The nanobody covered a patch of the phosphate regulon transcriptional regulatory protein PhoB from Anaeromyxobacter. The patch centred on a helix that mixes charged and hydrophobic side chains, and extended to a neighbouring strand and the start of another helix.

Target sequence: MGASGSRAGLRIVVIDDDADLRELLVEVLRRMGHAVIGLPAQAGVFQLADLPPADVWVVDHRLPGRLGGEVIRAVHDAPSRHHPVLVGMSGDEHAEEAFRRAGADVFLRKPFEPARLVAAIEAALARRRAAS

Starting nanobody: EVQLVESGGGLVQPGGSLRLSCAASGFTFSSYLMGWFRQAPGQEREFVAWISRTGRYTYYSDSAKGRFTISRDNAKNTVYLQMNSLKPEDTGVYFCAKGNYVPGSWRPGESWGQGTQVTVSS

Predicted structure:
Amino acid sequence: MGASGSRAGLRIVVIDDDADLRELLVEVLRRMGHAVIGLPAQAGVFQLADLPPADVWVVDHRLPGRLGGEVIRAVHDAPSRHHPVLVGMSGDEHAEEAFRRAGADVFLRKPFEPARLVAAIEAALARRRAAS
Amino acid sequence: EVQLVESGGGLVQPGGSLRLSCAASGFTFSSYLMGWFRQAPGQEREFVAWISRTGRYTYYSDSAKGRFTISRDNAKNTVYLQMNSLKPEDTGVYFCAKGNYVPGSWRPGESWGQGTQVTVSS
């Protein structure tokens, strides 16, 4: 049989200080059936170790007090039985290389239409399914 | 108390156009993501479009993309849906939605209006 459209929702974390983009991405991903947390990355508001386990991380490059590649690297290096899909995004032309070195699976250069992020996540998830 | 009042529905022929409006009150409109959903008889309510708080970002369902345009006027506390090239399958009640995003929550809710009827028939 072909691909099923009925699958368990995933847990997704979106970290971006741009509330305008963050809130839209969260709602779009939730309408697809995923459990989604959106966070501004304020220093002292959250610790990476305190975040719930997630299947997908979407992280902006420039965050208060740290770079998004640092978040991606911490998640990438954390002990896990299943590697999450790691997505970096930035308007900074130099951020792509930093995200790739940190272990990101996908990089999106801002500005982008939100539909492009949705498609990139789906493609990355499909690649993981084909490899298993 | 959040109030969302939709208007602009009606009967149109296939290929026609309608512009829906949603007047919002009872909250700081410019601080919230807004959207449109629709429900045909006997069907679940389905997503049509979202627009971010400033209007800079939009997202459409596959059935709406290319035919419908969501917009907002934060000075007038109003969100709009311009619907072009209407088809019989677009028939349904169209609801305005206010997003209730809360940082760190897995389960935000939405607030809904009463809806406005759109009927597309030959």

Nothing was measured in a lab: every structure and every effect came from computer prediction. Each mutant was made from, and compared with, the best design so far, called the reference. Edited residues always belong to the nanobody, and numbering runs sequentially along each chain rather than by an antibody scheme.

## Tyr59 to Asn

When we changed Tyr59 to Asn, what we saw was far looser predicted binding. In the starting design, this CDR2 ring lay against target Val28, Pro114 and Ala115, spanning both helices. The mutant could not be placed reliably on the target, plausibly because a short, polar amide cannot cover that hydrophobic surface. Tyr59 stayed.

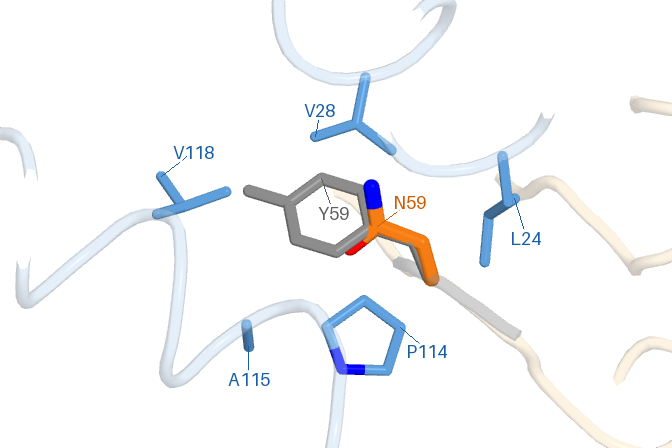
Tyr59 to Asn, overlaid on the earlier design's pose, with the old side chain gray, the new one orange, and target Leu24, Val28, Pro114, Ala115 and Val118 blue. Throughout, dashed lines are the polar contacts of just the one model drawn; the text goes by what most predictions agree on, which may be fewer bonds.

## Thr54 to Asn

With Thr54 changed to Asn, predicted recognition of the target deteriorated sharply. Thr54 in CDR2 had hydrogen-bonded to target Asp20 through both backbone and side chain, whereas the mutant gave no trustworthy complex. Asparagine can also donate hydrogen bonds, so the loss suggested that the reach and shape of threonine mattered. The edit was dropped.

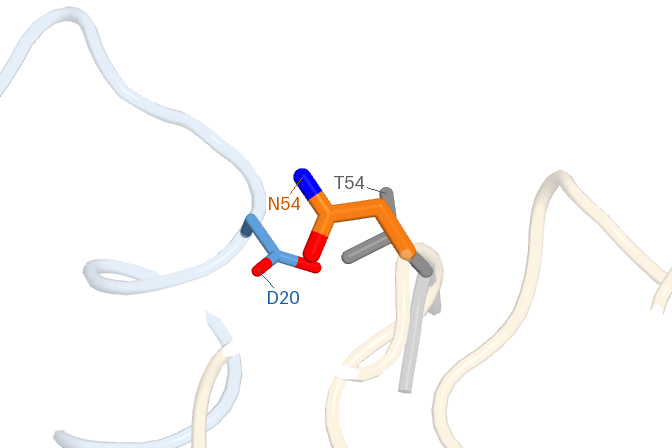
Thr54 to Asn, beside target Asp20.

## Tyr59 to Leu

Changing Tyr59 to Leu brought a steep decline in predicted binding. The ring's contacts with target Val28, Pro114 and Ala115 gave way to an arrangement too uncertain to interpret. Hydrophobicity alone was apparently insufficient here, perhaps because a branched side chain lacks the ring's broad, flat face. The starting design remained the reference.

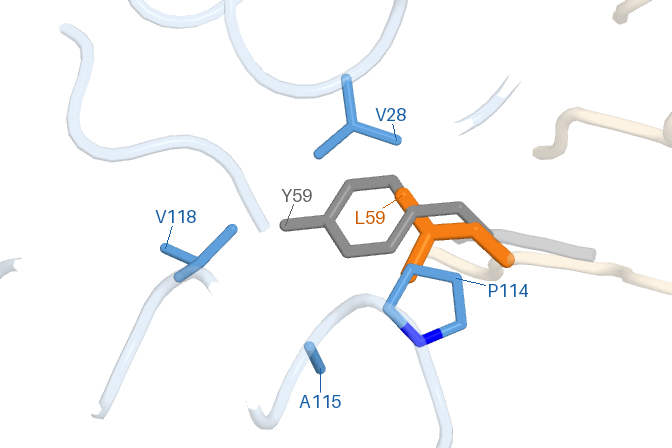
Tyr59 to Leu, with target Val28, Pro114, Ala115 and Val118.

## Arg107 to Asn and Pro108 to Ser

When we changed Arg107 to Asn and Pro108 to Ser, we saw tighter predicted binding. In CDR3, position 107 only grazed target Arg30 before and after. Pro108 had rested against that arginine, while Ser108 hydrogen-bonded to both it and target Glu27.

Serine offers a hydroxyl and a backbone NH that proline lacks, which should suit this charged stretch of helix, although this mutant alone could not separate the edits. Both entered the new reference.

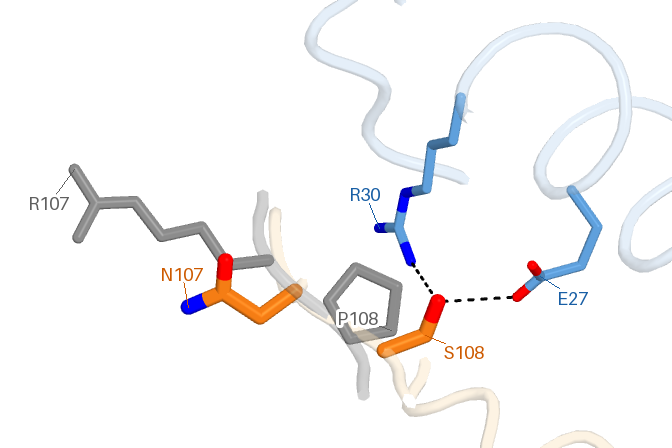
Arg107 to Asn and Pro108 to Ser, near target Glu27 and Arg30.

## Tyr57 to Asp and Gly104 to Asp

Once Tyr57 was changed to Asp and Gly104 to Asp, modelled recognition became far poorer. Tyr57 in CDR2 had covered target Asp20, Leu21 and Leu24, and Gly104 in CDR3 had formed a backbone-to-backbone hydrogen bond with target Gly38.

No dependable complex emerged. Asp57 may have lost hydrophobic contact and repelled target Asp20, or Asp104 may have crowded the backbone pairing. Neither could be blamed individually, and both were discarded.

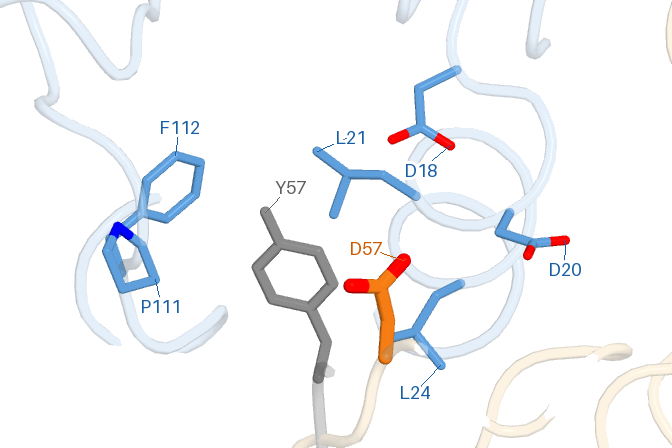
Tyr57 to Asp, among target residues including Asp20, Leu21 and Leu24.

## Ser108 to Trp

Changing Ser108 to Trp gave no real shift in predicted binding. Tryptophan still hydrogen-bonded to target Glu27, bonded to target Arg30 through its backbone, and added packing against target Val26 and Arg30. Meanwhile, nanobody Ser105 lost its backbone bond to that arginine. Gains and losses may have cancelled, and the reference kept serine.

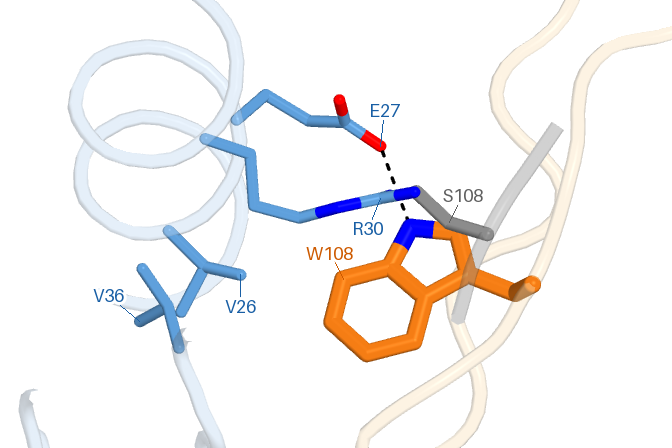
Ser108 to Trp, with target Val26, Glu27, Arg30 and Val36.

## Trp106 to Phe

When we changed Trp106 to Phe, predicted binding held steady. The smaller CDR3 ring still lay on target Ala35, Val36, Ile37 and Pro52, but lost contact with target Arg11 and a backbone hydrogen bond to target Arg30. Covering the hydrophobic patch seemed to be the main job, and either ring could do it. Trp106 was retained.

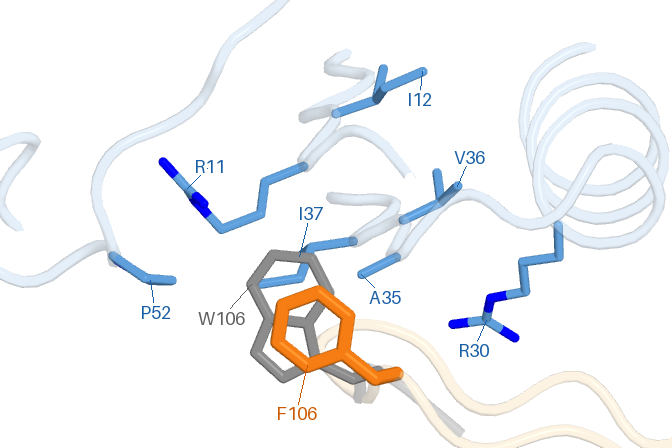
Trp106 to Phe, with target residues including Arg11, Arg30, Ala35, Val36, Ile37 and Pro52.

## Tyr59 to Val

With Tyr59 changed to Val, predicted recognition deteriorated. Valine kept contact with target Val28 and Pro114, and touched target Leu24 in place of Ala115. The loss was smaller than with asparagine or leucine, though the contacts did not explain why valine outperformed leucine. All three results were consistent with a preference for the aromatic ring, which stayed.

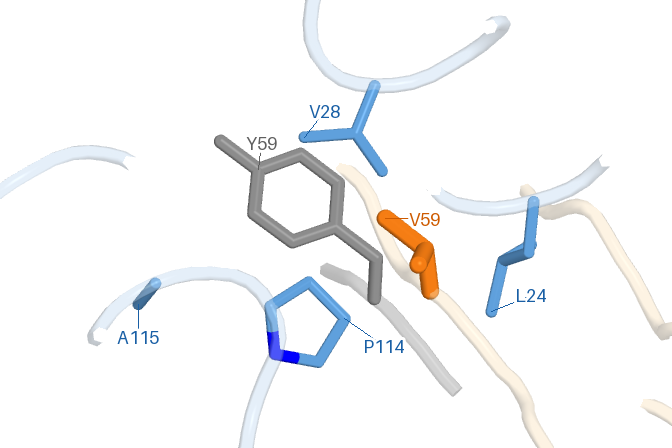
Tyr59 to Val, with target Leu24, Val28, Pro114 and Ala115.

## Pro103 to Thr

Changing Pro103 to Thr left computed binding about where it was. This CDR3 proline had only brushed target Gly38 and Pro40, while threonine sat more firmly against the latter. Closer contact at this edge of the site brought no evident benefit, so the reference was unchanged.

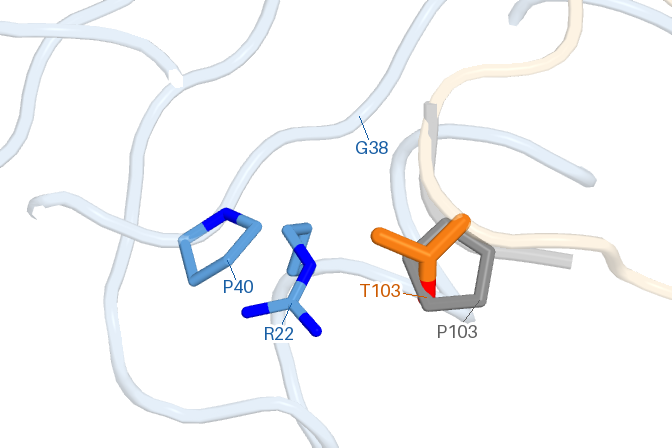
Pro103 to Thr, near target Arg22, Gly38 and Pro40.

## Ser52 to Arg

When we changed Ser52 to Arg, we saw much looser predicted binding. Ser52 had sat against target Asp20 and hydrogen-bonded to it, alongside nanobody Arg53 and Thr54. Although arginine complements aspartate in charge, the mutant found no convincing placement. Its long side chain probably could not fit where the small hydroxyl had. Serine stayed.

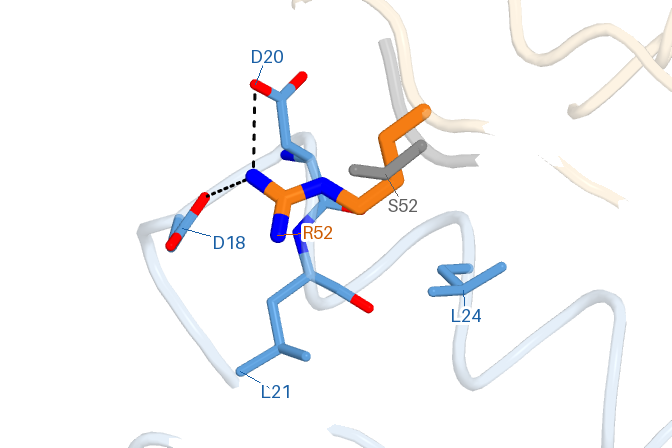
Ser52 to Arg, with target Asp18, Asp20, Leu21 and Leu24.

## Tyr101 to Trp

After Tyr101 was changed to Trp, modelled recognition deteriorated severely. This CDR3 tyrosine had lain against target Glu23 and Val26 while hydrogen-bonding to target Arg22 and the backbone of target Gly38. The mutant's contacts could not be established, but a larger ring with no hydroxyl presumably failed to reproduce that fit between helix and strand. The edit was rejected.

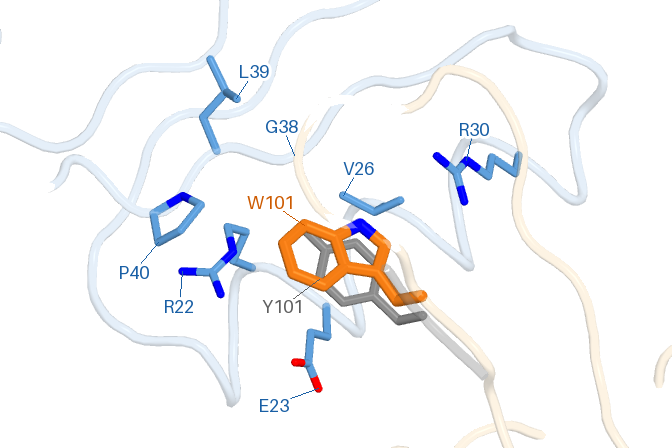
Tyr101 to Trp, among target residues including Arg22, Glu23, Val26 and Gly38.

## Arg56 to Gly and Tyr101 to Arg

Changing Arg56 to Gly and Tyr101 to Arg produced a large decline in predicted binding, with no reliable complex. Arg56 in CDR2 had scarcely reached target Asp20, so losing the packing and hydrogen bonds of Tyr101 was the more obvious suspect. However, glycine could also have loosened CDR2, and the effects were not separated. Neither edit was kept.

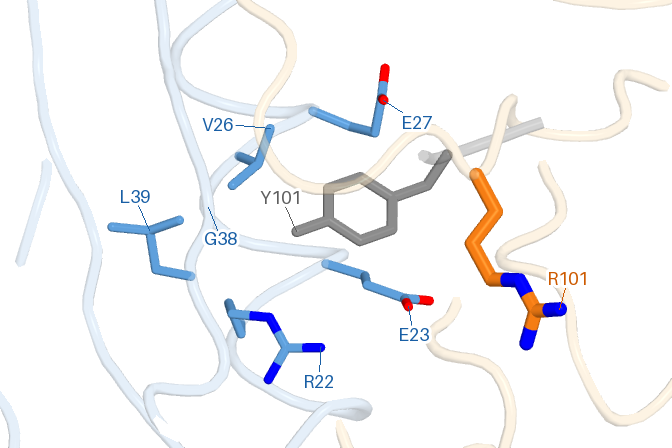
Tyr101 to Arg, among target residues including Arg22, Glu23, Val26, Glu27 and Gly38.

## Glu110 to Tyr

When we changed Glu110 to Tyr, the prediction was tighter binding. Glu110 in CDR3 had formed a salt bridge with target Arg31, but also sat close to the negative charge of target Glu27. Tyrosine gave up the bridge and hydrogen-bonded to that glutamate instead.

Turning a repulsion into a hydrogen bond apparently outweighed the loss, a reason to judge any salt bridge together with its neighbours. Tyr110 joined the reference.

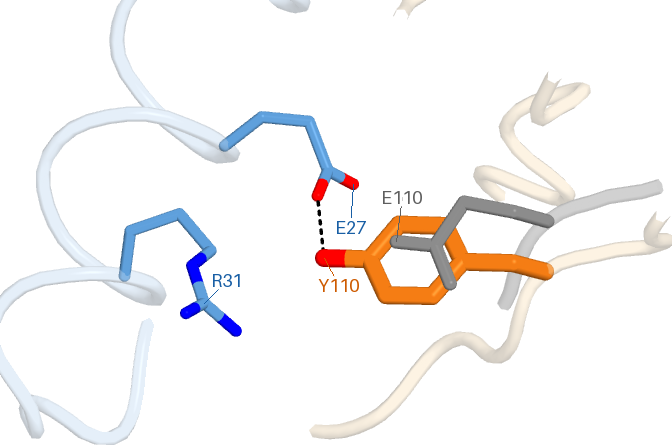
Glu110 to Tyr, with target Glu27 and Arg31.

## Trp106 to Phe, alongside Tyr110

With Trp106 changed to Phe in the updated reference, predicted recognition continued essentially unaltered. Phenylalanine again covered target Ala35, Val36, Ile37 and Pro52 without reaching target Arg11, and this time the backbone bond to target Arg30 survived. The extra reach of tryptophan again seemed dispensable, but with nothing gained, Trp106 stayed.

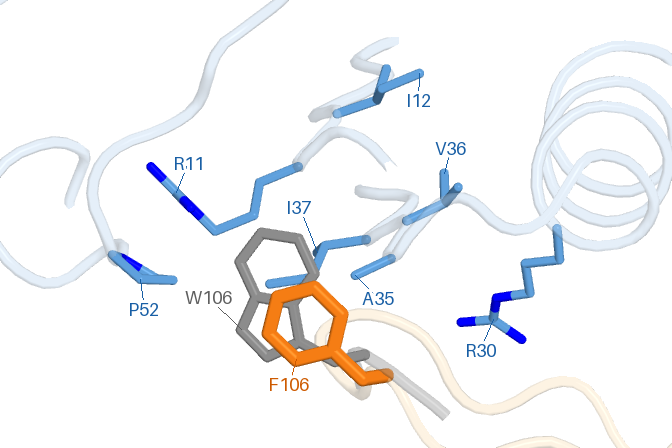
Trp106 to Phe, beside target residues including Arg30, Ala35, Val36, Ile37 and Pro52.

## Pro103 to Ser

Changing Pro103 to Ser led to a decline in predicted binding. Like proline, serine made only glancing contact with target Gly38 and Pro40, and it also skimmed target Leu39, so the contacts did not explain the loss. One possibility was that proline and the branched threonine restrained the loop better than serine could. Proline was kept.

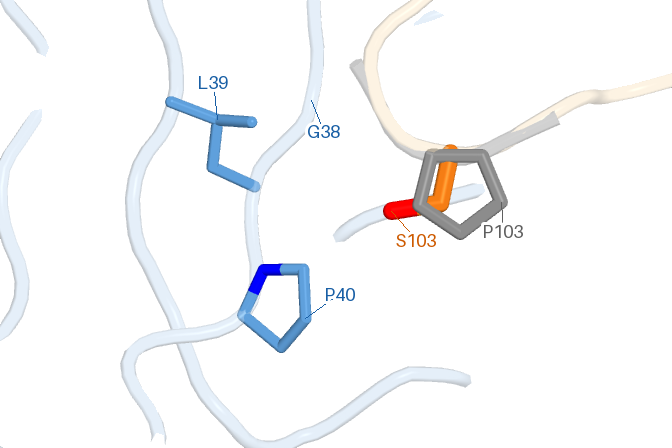
Pro103 to Ser, near target Gly38, Leu39 and Pro40.

## Asn107 to Arg

When we changed Asn107 back to Arg, we saw steady predicted binding. Either side chain made only faint contact with target Arg30. Because this reversal undid half of the earlier paired edit at no clear cost, it pointed to Ser108 as the likely source of that gain. The reference kept Asn107.

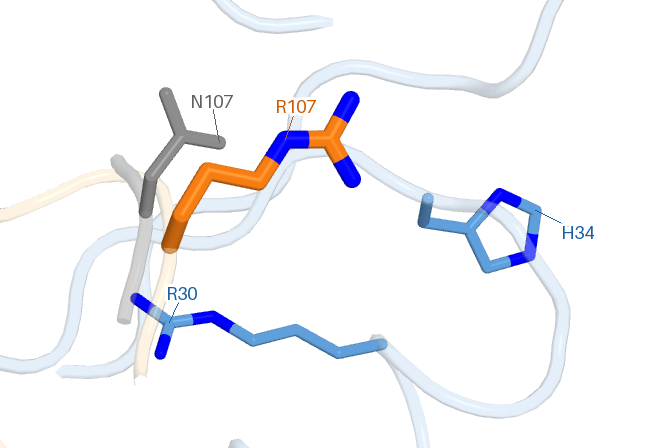
Asn107 to Arg, near target Arg30 and His34.

## Pro103 to Leu and Asn107 to Gln

Once Pro103 was changed to Leu and Asn107 to Gln, computed recognition worsened. Leu103 settled against target Pro40 and Gln107 made a backbone hydrogen bond to target Arg30, where both positions had hardly engaged before. These closer contacts did not account for the decline. Lost restraint at position 103 would fit the serine and threonine results, but neither edit was tested alone. Both were dropped.

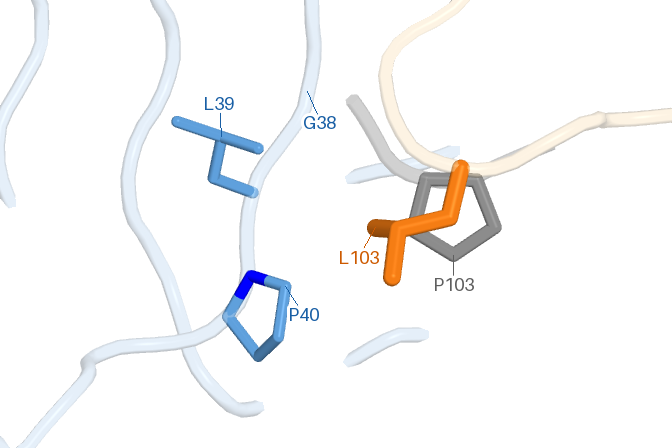
Pro103 to Leu, near target Gly38, Leu39 and Pro40.

## Gly99 to Val

Changing Gly99 to Val yielded an improvement in predicted binding. Glycine at the start of CDR3 had made no consistent target contact, whereas valine pressed against target Glu27. Elsewhere, nanobody Arg53 stopped packing against target Asp20. The small branched side chain may have filled a gap over the helix, steadied the loop, or both. Val99 was carried forward.

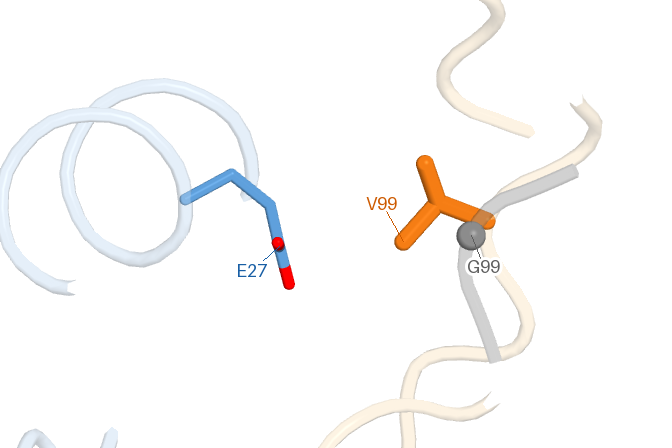
Gly99 to Val, beside target Glu27.

## What this target wanted

The best design combined Gly99 to Val, Arg107 to Asn, Pro108 to Ser and Glu110 to Tyr. Its predicted binding was far better than that of the starting design, although confidence in the modelled interface was only moderate.

Final nanobody: EVQLVESGGGLVQPGGSLRLSCAASGFTFSSYLMGWFRQAPGQEREFVAWISRTGRYTYYSDSAKGRFTISRDNAKNTVYLQMNSLKPEDTGVYFCAKVNYVPGSWNSGYSWGQGTQVTVSS

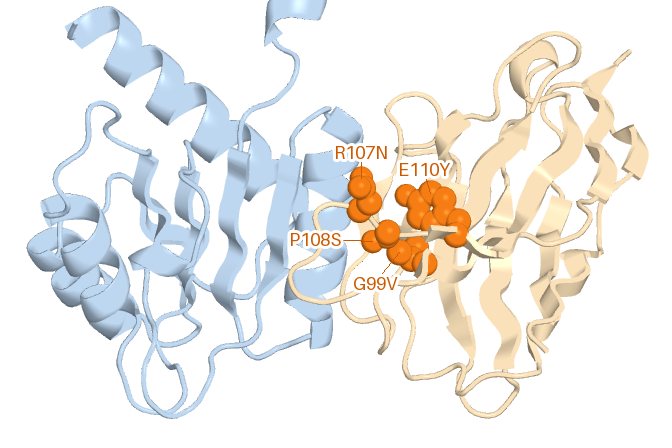
The whole final complex, with the target pale blue, the nanobody pale orange and the side chains that differ from the start as orange spheres.

At the start of the main target helix, the predictions favored small hydroxyl side chains at nanobody positions 52 and 54, cradling target Asp20. They also favored keeping the tyrosines at 57 and 59 over target Leu21, Leu24 and Val28, though position 57 was only edited in a pair. Toward the strand, nanobody Tyr101 and the backbone of Gly104 held target Gly38, and either tryptophan or phenylalanine served at 106.

The predicted gains all clustered around target Glu27 and Arg30. There the models favored a compact hydrophobic side chain at nanobody position 99 and uncharged hydrogen-bonding ones at 108 and 110, while position 107 accepted asparagine or arginine. They disfavored an acid close to target Glu27, larger side chains at 52 or 54, every tested replacement of Tyr59 or Tyr101, and serine in place of Pro103.